Side-chain choices in an antibody against a phosphopantetheine attachment site

The target, a phosphopantetheine attachment site from Gammaproteobacteria, possibly one domain of a larger protein: MLDAQQVKNEVLDNIIQEVATILSEKSQPITQLESATAFSELSLTSLDLAELISNLEARYEVDPFEELVAITSVVTIDDLAAAYTLGLSGQSEETHDALSEELKAIKNQTR

The starting antibody Fv: VH: EVQLVESGGGLIQPGGSLRLSCAASGLTVSKNNMHWVRQAPGKGLEWVSVLRYNGNTDYADSVKGRFTISRNNSKNTLYLQMNSLRAEDTAIYYCARRYSEVLASWGQGTLVTVSS VL: DIQMTQSPSSVSASVGDRVTITCRASQGINNELAWYQQKPGKAPQLLIYAASKLASGVPPRFSGSGSGTDFTLTITSLQPEDFASYYCQQNYQGPPLTFGGGTKVEIK

The two are predicted to dock like this:
């Protein structure tokens, strides 16, 4: 079973690695990449960003920008990681019972 | 607790058709990426097909054009329609749910035997 | 398609032994590799994801390593419940997913 915080941390690490790979292939100096790094600080073309998003979609099999997150709200690496983490949360198991017995009873009454 | 229960396997002659079912509980099939994976007797695992939460599908080259993955959301059930069956399609067929980058939940499988 | 070459195909070992299983991809797949355990007559179960991360509830005697093309699963102290078949699986750039040929671990 995969822990939600483990998944978020792994998504973040994978985005950083992918960005570093793209920059390395373009012979760009890679000094530091952090979760707070803004994409505008990086020498990435529109094709590079499309490649990054395509790879993330293929890896996690979600598209968070279809209905959940506006792509224009993604400024930093952490914003991109949060978008995919949110996309994955929509596929949670029903055994993830955030509802207590009290909340389940209330929900049934409001029907 | 997630449970995936396959059914519909059996003995069929080459050229025949079968439809496999995977009844799900503890998850909603239409909100998840659902896969079929098969295992020929005494052999390894082979990916067959995916039906994604957004409705998009993909198939292994070995089954493309012969197999169709689908679902019925009101029954919370995944299907695999298998046409033009061949001896090499003989396998245990597993239903699996992908979460993140892995197949996190598996059914116990249903046996399909294609033999003259 | 990415081919996954897994070795050995089988190994016989005693309780307490160290067992190493390798998996090689036909092209670089970064860390997009999982390991599954399949006990006789049962479905596979996730063991390791992202090459090295243990799934929840997996005993720490299991470890995974590798990146790029060469990957290893290690059991540091084999237990009777570890006799099973093990499969690596890549998910690089989406379907098709491909599995290694499997390794059967037998306990003497």
């Amino acid at each position: 079973m995969l822990d939600a915080q483990q998944v978020k941390n792994e998504v973040l690490d994978n985005i950083i690695q992918e960005v570093a790979t793209i920059l390395s292939e373009k012979s760009q100096p890679i000094t530091q990449l952090e979760s707070a790094t803004a994409f505008s600080e990086l020498s990435l073309t529109s094709l590079d960003l499309a490649e990054l998003i395509s790879n993330l979609e293929a890896r996690y099999e979600v598209d968070p920008f279809e209905e959940l997150v506006a792509i224009t709200s993604v400024v930093t690496i952490d914003d991109l990681a949060a978008a995919y983490t949110l996309g994955l949360s929509g596929q949670s198991e029903e055994t993830h019972d955030a509802l207590s017995e009290e909340l389940k009873a209330i929900k049934n009454q409001t029907r | 607790e997630v449970q995936l229960v396959e059914s519909g396997g059996g003995l069929i002659q080459p050229g025949g058709s079968l439809r496999l079912s995977c009844a799900a509980s503890g998850l909603t099939v239409s909100k998840n990426n659902m896969h079929w994976v098969r295992q020929a007797p005494g052999k390894g695992l082979e990916w067959v097909s995916v039906l994604r939460y957004n409705g998009n599908t993909d198939y292994a080259d070995s089954v493309k054009g012969r197999f169709t993955i689908s679902r019925n959301n009101s029954k919370n059930t995944l299907y695999l329609q298998m046409n033009s069956l061949r001896a090499e399609d003989t396998a245990i067929y597993y239903c699996a749910r992908r979460y993140s980058e892995v197949l996190a939940s598996w059914g116990q499988g249903t046996l399909v035997t294609v033999s003259s | 398609d990415i081919q996954m070459t897994q070795s050995p195909s089988s190994v016989s070992a005693s309780v307490g032994d160290r067992v190493t299983i390798t998996c090689r991809a036909s092209q670089g797949i970064n860390n997009e590799l999982a390991w599954y355990q399949q006990k006789p007559g049962k479905a596979p179960q996730l063991l390791i994801y992202a090459a090295s991360k243990l799934a929840s509830g997996v005993p720490p005697r299991f470890s995974g390593s590798g990146s790029g093309t060469d990957f290893t699963l290690t059991i540091t102290s084999l237990q009777p419940e570890d006799f099973a078949s093990y499969y690596c699986q890549q998910n690089y750039q989406g379907p098709p997913l491909t599995f290694g040929g499997g390794t059967k671990v037998e306990i003497k």

The site combines helical surface with a loop running from target Glu61 to Asp63. At the outset, heavy-chain residues engage that loop, a nonpolar patch at target Leu2, Val7 and Leu88, and the stretch around target Gln91. Glutamates from both antibody chains pair with target Arg59. Numbering is sequential along each chain and follows no antibody scheme.

All structures and effects here are computed by a predictive model, and none is confirmed by experiment. Each step modifies the incumbent, the best design so far, and is compared with it.

Step 1. Light-chain p.Tyr92Asn replaces a CDR-L3 residue that has no consistent contact with the target. The variant comes out behind in the prediction. It cannot be placed reliably on the target, and the contacts do not explain why.

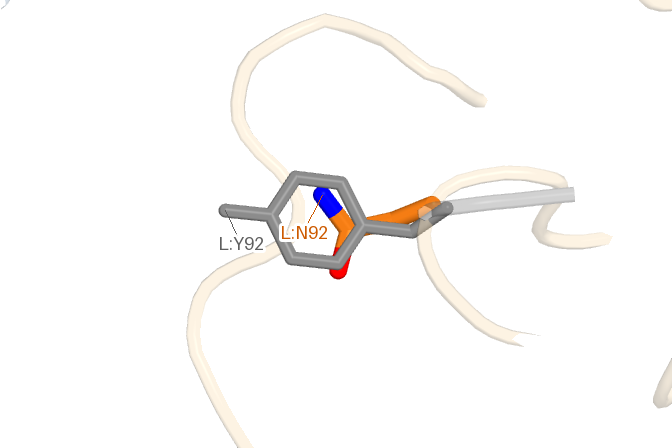
Light-chain p.Tyr92Asn, old side chain in gray and new in orange, with no target residue (blue in these close-ups) near enough to draw. Only one of the repeated predictions is pictured each time, with dashes for its possible hydrogen bonds; the discussion ignores those that don't recur across predictions.

Step 2. Heavy-chain p.Tyr53His is combined with light-chain p.Tyr49Gly/p.Gly94Phe. Tyr53 rests on target Val62 and hydrogen-bonds to the Asp63 backbone, Tyr49 lies against target Leu2, and Gly94 grazes target Ala58 and Glu61. The set is predicted to be strongly deleterious. No dependable binding geometry emerges, perhaps because both tyrosine contacts are disturbed at once.

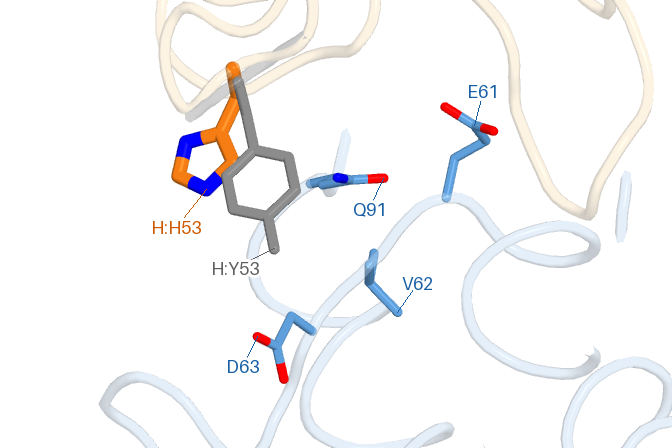
Heavy-chain p.Tyr53His, overlaid on the earlier pose, beside target Glu61, Val62 and Asp63.

Step 3. The substitutions are heavy-chain p.Asn32Asp/p.Arg98Met/p.Glu101Tyr. Asn32 brushes target Gln91, Arg98 lies along target Glu61 and hydrogen-bonds to the Arg59 backbone, and Glu101 forms a salt bridge with target Arg59. This variant falls far behind in the prediction, its placement uncertain. Removing charges that complement the target from CDR-H3 is a plausible cause.

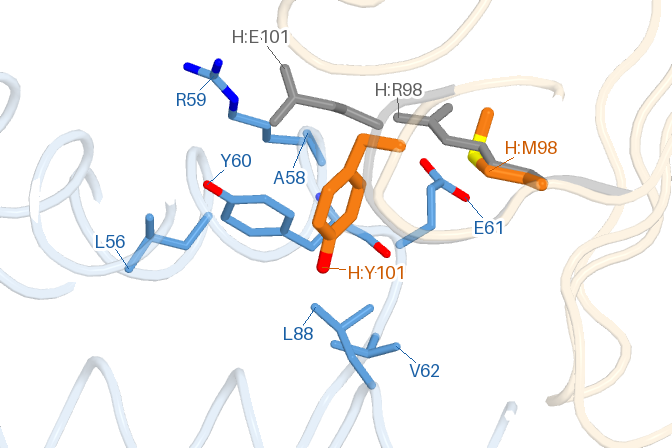
Heavy-chain p.Arg98Met/p.Glu101Tyr, overlaid on the earlier pose, near target Arg59, Tyr60 and Glu61.

Step 4. Heavy-chain p.Gly26Phe accompanies light-chain p.Ser56Glu/p.Asn91Gly. Gly26 skirts target Glu93 to Thr95, Ser56 touches target Met1 and shares a backbone hydrogen bond with it, and Asn91 grazes target Arg59. The predicted effect is strongly deleterious. Without a trustworthy model of the complex, no single substitution can be blamed.

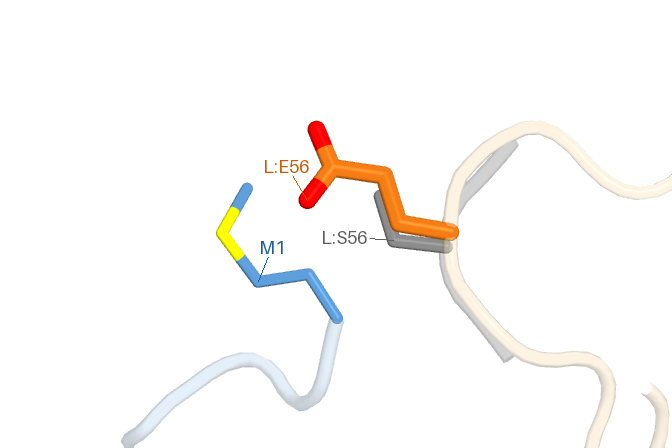
Light-chain p.Ser56Glu, overlaid on the earlier pose, beside target Met1.

Step 5. Light-chain p.Gly94Asn adds a side chain where CDR-L3 only skims target Ala58 and Glu61. It comes out behind in the prediction. Yet Asn94 hydrogen-bonds to target Glu61, and heavy-chain Arg98 gains a salt bridge to the same residue. The contacts do not explain the loss; the loop may need glycine's backbone freedom.

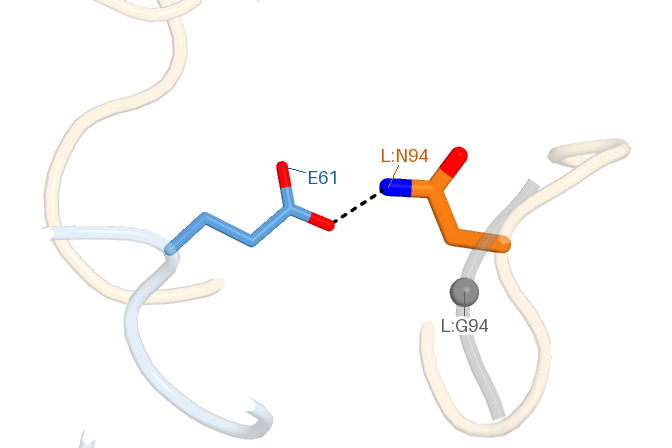
Light-chain p.Gly94Asn beside target Glu61, with the earlier binder overlaid on the new pose.

Step 6. Light-chain p.Tyr49Arg changes a framework residue that lies against target Leu2. The substitution is predicted to be strongly deleterious, and the model finds no reliable arrangement of the partners. A flexible, charged side chain is probably a poor replacement for a ring beside leucine.

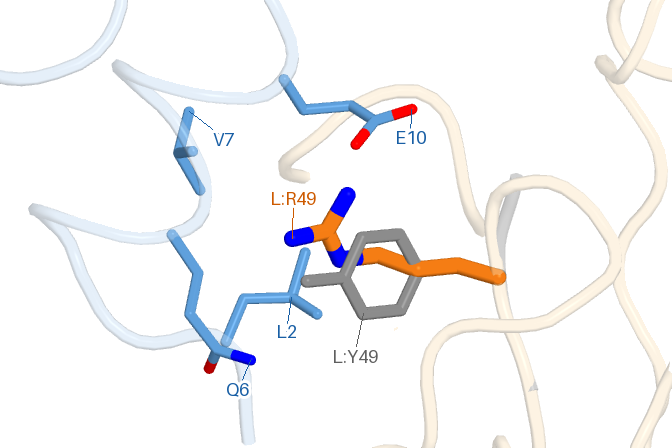
Light-chain p.Tyr49Arg, overlaid on the earlier pose, near target Leu2, Gln6, Val7 and Glu10.

Step 7. Heavy-chain p.Arg98Asn joins light-chain p.Asn30Gln/p.Gly94Asn. Arg98 engages target Glu61 and the Arg59 backbone, while Asn30 just reaches target Glu18 and Gly94 skims target Ala58 and Glu61. The prediction puts the variant far behind, with no convincing placement. Asn94 is already unfavorable alone, and losing arginine's reach and charge may add to the cost.

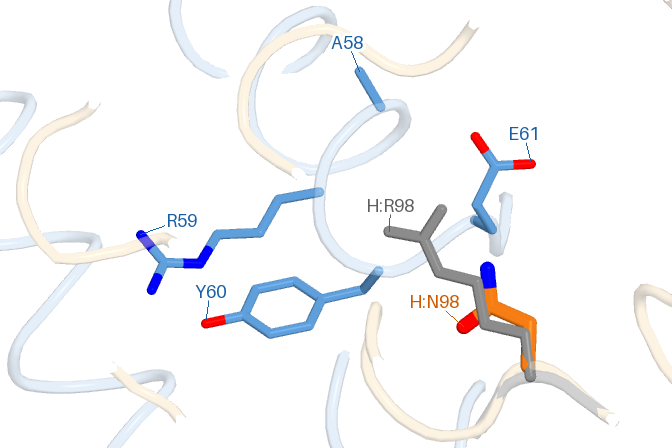
Heavy-chain p.Arg98Asn, overlaid on the earlier pose, beside target Ala58 to Glu61.

Step 8. Heavy-chain p.Arg52Gly/p.Glu101Pro is paired with light-chain p.Glu32Phe. Arg52 forms a salt bridge with target Glu61, and both glutamates do so with target Arg59. Together the changes are predicted to be strongly deleterious. The complex is poorly defined, possibly because so much charge pairing disappears, although proline could also distort CDR-H3.

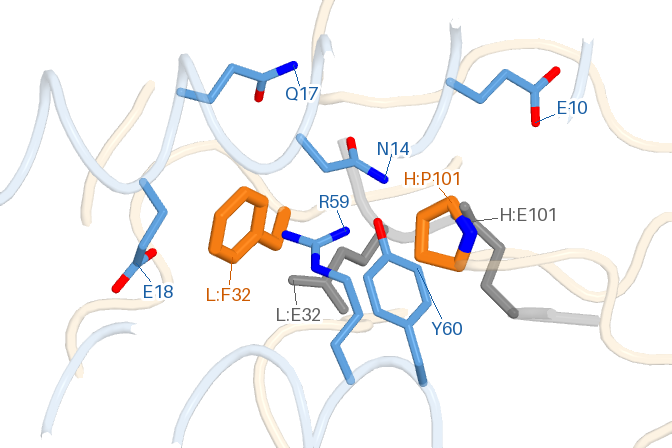
Heavy-chain p.Glu101Pro and light-chain p.Glu32Phe near target Asn14, Glu18 and Arg59.

Step 9. Light-chain p.Glu32Tyr alters the CDR-L1 glutamate that lies against target Arg59 and pairs with its charge. The variant comes out far ahead in the prediction and becomes the incumbent. Tyr32 retains contact with Arg59 while also touching and hydrogen-bonding to target Glu18. Heavy-chain His35 gains a hydrogen bond to target Glu61, though light-chain Tyr49 and Lys53 lose contacts. Tyrosine probably suits this mixed surface: its ring can lie against arginine, and its hydroxyl can donate to a carboxylate that glutamate would repel.

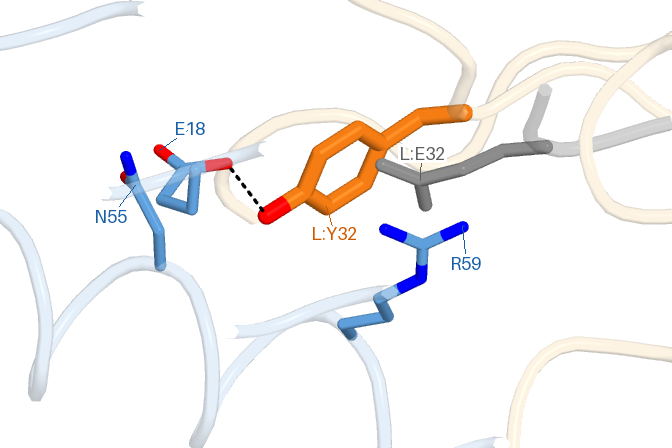
Light-chain p.Glu32Tyr with target Glu18, Asn55 and Arg59.

Step 10. Heavy-chain p.Ser100Phe comes with light-chain p.Ala55Val/p.Tyr92Asn. Ser100 touches target Leu88 and hydrogen-bonds through its backbone to target Gln91; Ala55 has no regular partner, and Tyr92 now grazes target Asn55. The set is predicted to be beneficial and is carried forward. Phe100 nestles among target Val7, Glu10, Val11 and Tyr60, Val55 meets target Met1, and the Asn92 backbone hydrogen-bonds to target Arg59. Heavy-chain Glu101 loses its salt bridge to Arg59. Filling a largely nonpolar hollow is an appealing explanation, but the credit is shared. Asn92, unfavorable in step 1, may be helped by its new context or simply outweighed.

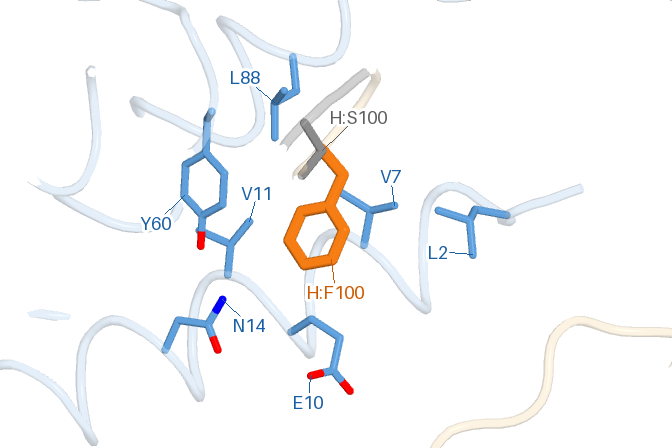
Heavy-chain p.Ser100Phe among target Val7, Glu10, Val11, Tyr60 and Leu88.

Step 11. Heavy-chain p.Leu27Ile is made with light-chain p.Asn30Pro/p.Tyr49Ala. Leu27 brushes target Glu93, Asn30 now rests on target Gln17, and Tyr49 lies against target Leu2 and Glu10. The result is far behind in the prediction. Ile27 remains peripheral, Pro30 and Ala49 make no lasting contact, and heavy-chain His35 loses its bond to target Glu61. Reduced light-chain packing probably contributes.

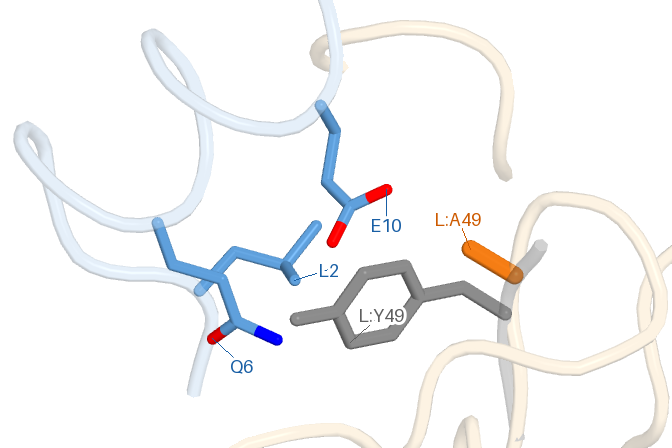
Light-chain p.Tyr49Ala near target Leu2, Gln6 and Glu10.

Step 12. Heavy-chain p.Val50Phe/p.Phe100Trp is combined with light-chain p.Asn30Thr. Val50 grazes target Glu61, Phe100 occupies the hollow at target Val7, Val11 and Tyr60, and Asn30 touches target Gln17. The changes are predicted to be strongly deleterious. Phe50 and Thr30 keep similar contacts, while Trp100 trades the target valines for Leu2 and Leu88. The larger ring may not seat as deeply, although Phe50 could also crowd the antibody's own structure.

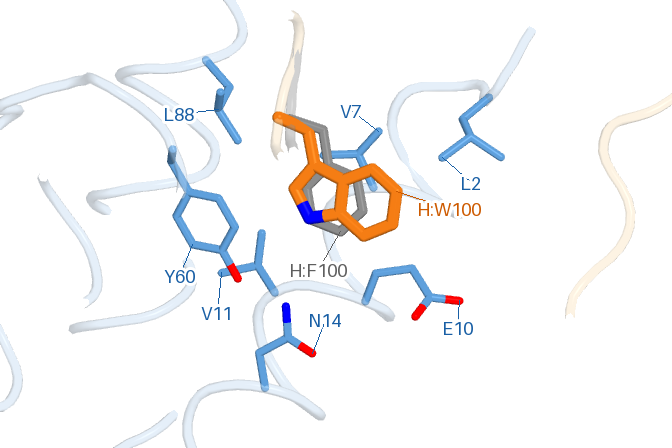
Heavy-chain p.Phe100Trp with target Leu2, Val7, Val11, Tyr60 and Leu88.

Step 13. Heavy-chain p.Tyr99Ile accompanies light-chain p.Asn31Tyr/p.Ser56Arg. Tyr99 lies against target Leu88 and Gln91, Asn31 hydrogen-bonds to target Gln17, and Ser56 now only skims target Met1. This variant trails far behind in the prediction. The antibody shifts on the target: Ile99 touches Leu2, Tyr31 has no stable partner, and Arg56 forms a salt bridge with Asp3. The new contacts apparently fail to compensate for those given up.

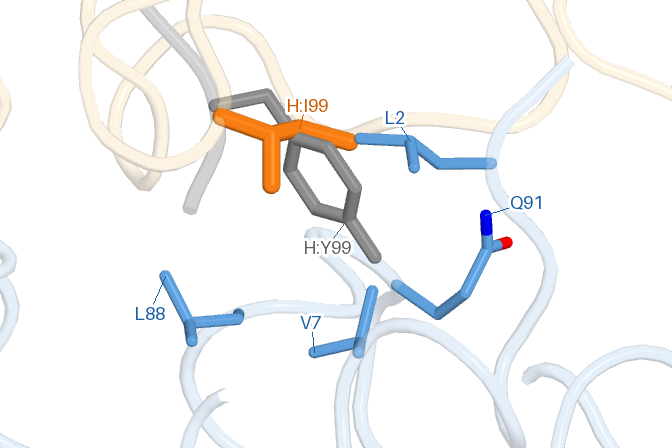
Heavy-chain p.Tyr99Ile near target Leu2, Val7, Leu88 and Gln91.

Step 14. Heavy-chain p.Ala104Asp changes a CDR-H3 residue with no consistent target contact. It is predicted to be neutral, so the incumbent stays. Asp104 just reaches target Met1, and heavy-chain Arg97 loses its salt bridge to target Glu93, suggesting that this pair matters little.

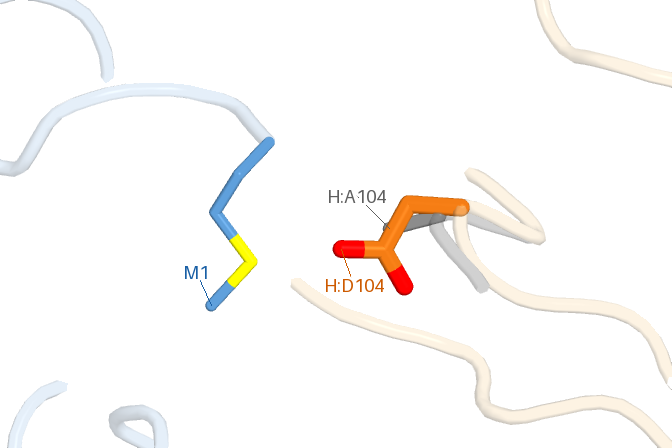
Heavy-chain p.Ala104Asp near target Met1.

Step 15. Heavy-chain p.Val50Thr joins light-chain p.Asn30Ile/p.Asn31Arg. Val50 grazes target Glu61, while Asn30 rests on target Gln17 and Asn31 hydrogen-bonds to it. The predicted effect is strongly deleterious. Ile30 still touches Gln17, and Arg31 forms a salt bridge with target Glu10 and hydrogen bonds to Asn14 and Gln17. However, Thr50 loses contact, and heavy-chain His35 and Tyr53 give up their bonds to target Glu61 and Asp63. Gains on the helix may come at the expense of the loop.

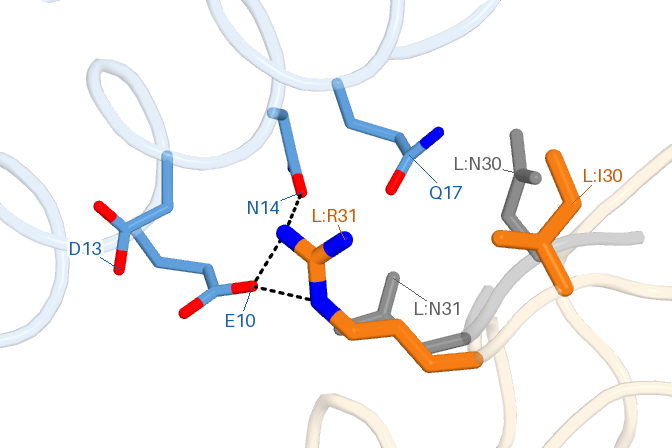
Light-chain p.Asn30Ile/p.Asn31Arg beside target Glu10, Asp13, Asn14 and Gln17.

Step 16. Heavy-chain p.Gly26Lys is paired with light-chain p.Tyr32His/p.Tyr49Phe. Gly26 skirts target Glu93, and Tyr49 touches target Leu2 and Glu10. Tyr32 lies against target Asn14, Glu18 and Arg59 and hydrogen-bonds to Gln17 and Glu18. The variant comes out behind in the prediction. Lys26 stays marginal and Phe49 preserves the packing, but His32 keeps only Asn14 and Arg59. Its shorter reach, with the loss of those hydrogen bonds, is a likely contributor.

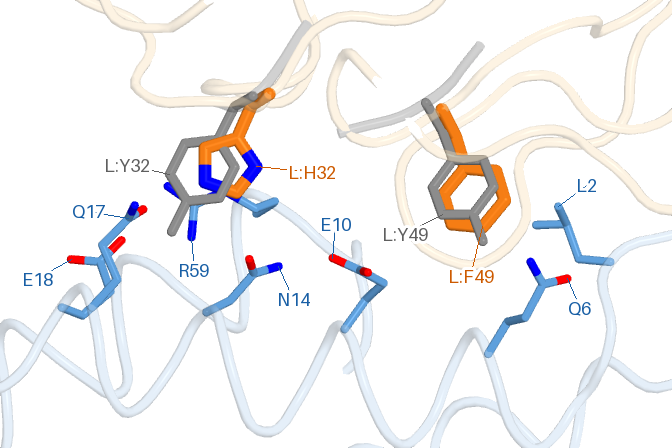
Light-chain p.Tyr32His/p.Tyr49Phe with target Leu2, Glu10, Gln17, Glu18 and Arg59.

Step 17. Heavy-chain p.Ala104Asp is combined with light-chain p.Gln93Lys/p.Leu97Trp. None of the original residues contacts the target consistently. The set comes out ahead in the prediction and becomes the incumbent. Asp104 and Lys93 remain out of contact, Trp97 brushes target Ala58, Arg59 and Glu61, and light-chain Asn92 adds a side-chain hydrogen bond to Arg59. Since Asp104 is neutral alone, the light-chain pair may act by supporting CDR-L3, but direct contacts explain little.

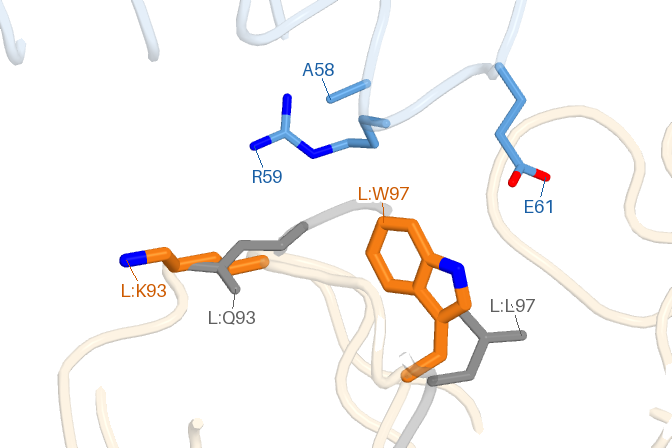
Light-chain p.Gln93Lys/p.Leu97Trp near target Ala58, Arg59 and Glu61.

Step 18. Light-chain p.Asn92Thr replaces a residue whose backbone and side chain both hydrogen-bond to target Arg59. The substitution is predicted to be neutral and is not kept. Thr92 only grazes Arg59, so those bonds appear dispensable.

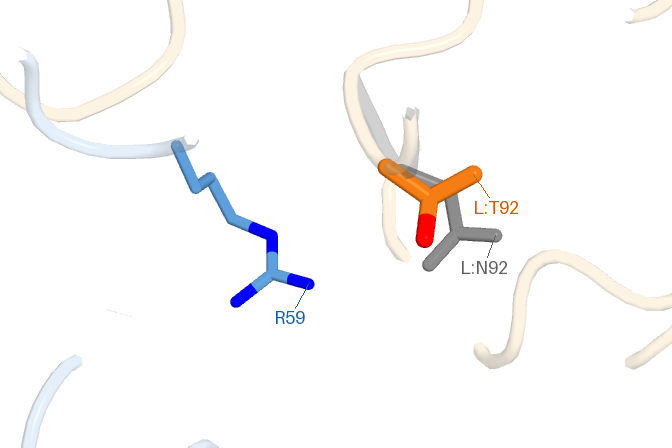
Light-chain p.Asn92Thr beside target Arg59.

The best design overall is that of step 17, carrying heavy-chain p.Ser100Phe/p.Ala104Asp and light-chain p.Glu32Tyr/p.Ala55Val/p.Tyr92Asn/p.Gln93Lys/p.Leu97Trp. It is far ahead of the start in the prediction, with a confidently modelled interface.

Its sequence: VH: EVQLVESGGGLIQPGGSLRLSCAASGLTVSKNNMHWVRQAPGKGLEWVSVLRYNGNTDYADSVKGRFTISRNNSKNTLYLQMNSLRAEDTAIYYCARRYFEVLDSWGQGTLVTVSS VL: DIQMTQSPSSVSASVGDRVTITCRASQGINNYLAWYQQKPGKAPQLLIYAASKLVSGVPPRFSGSGSGTDFTLTITSLQPEDFASYYCQQNNKGPPWTFGGGTKVEIK

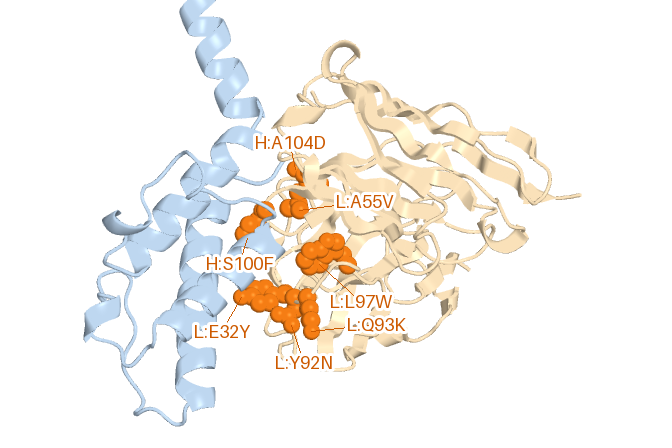
The final complex, with the target pale blue, the antibody pale orange and side chains that differ from the start as orange spheres.

For this target, the predictions favor aromatic residues on the helices and a polar network around the loop. The clearest preference is tyrosine at light-chain 32, spanning target Gln17, Glu18 and Arg59. Phenylalanine at heavy-chain 100 appears to suit the hollow at target Val7, Val11 and Tyr60, flanked by heavy-chain Tyr99 against target Leu88 and light-chain Tyr49 against target Leu2. Target Glu61 is met by positive charges and hydrogen-bond donors from heavy-chain Asn33, His35, Arg52 and Arg98, while heavy-chain Tyr53 holds target Val62 and Asp63. Small polar residues at light-chain 30 and 31 meet target Gln17. Most of these assignments rest on modelled contacts and grouped substitutions, so they are less certain.

The predictions disfavor arginine at light-chain 49 and asparagine at light-chain 94, each tested alone. More tentatively, they argue against shrinking light-chain Tyr32 or Tyr49, enlarging heavy-chain Phe100, or removing the arginines beside target Glu61. They do not reward an extra hydrogen bond or salt bridge for its own sake, and appear to favor changes that add contact while preserving the hold on the Glu61 loop.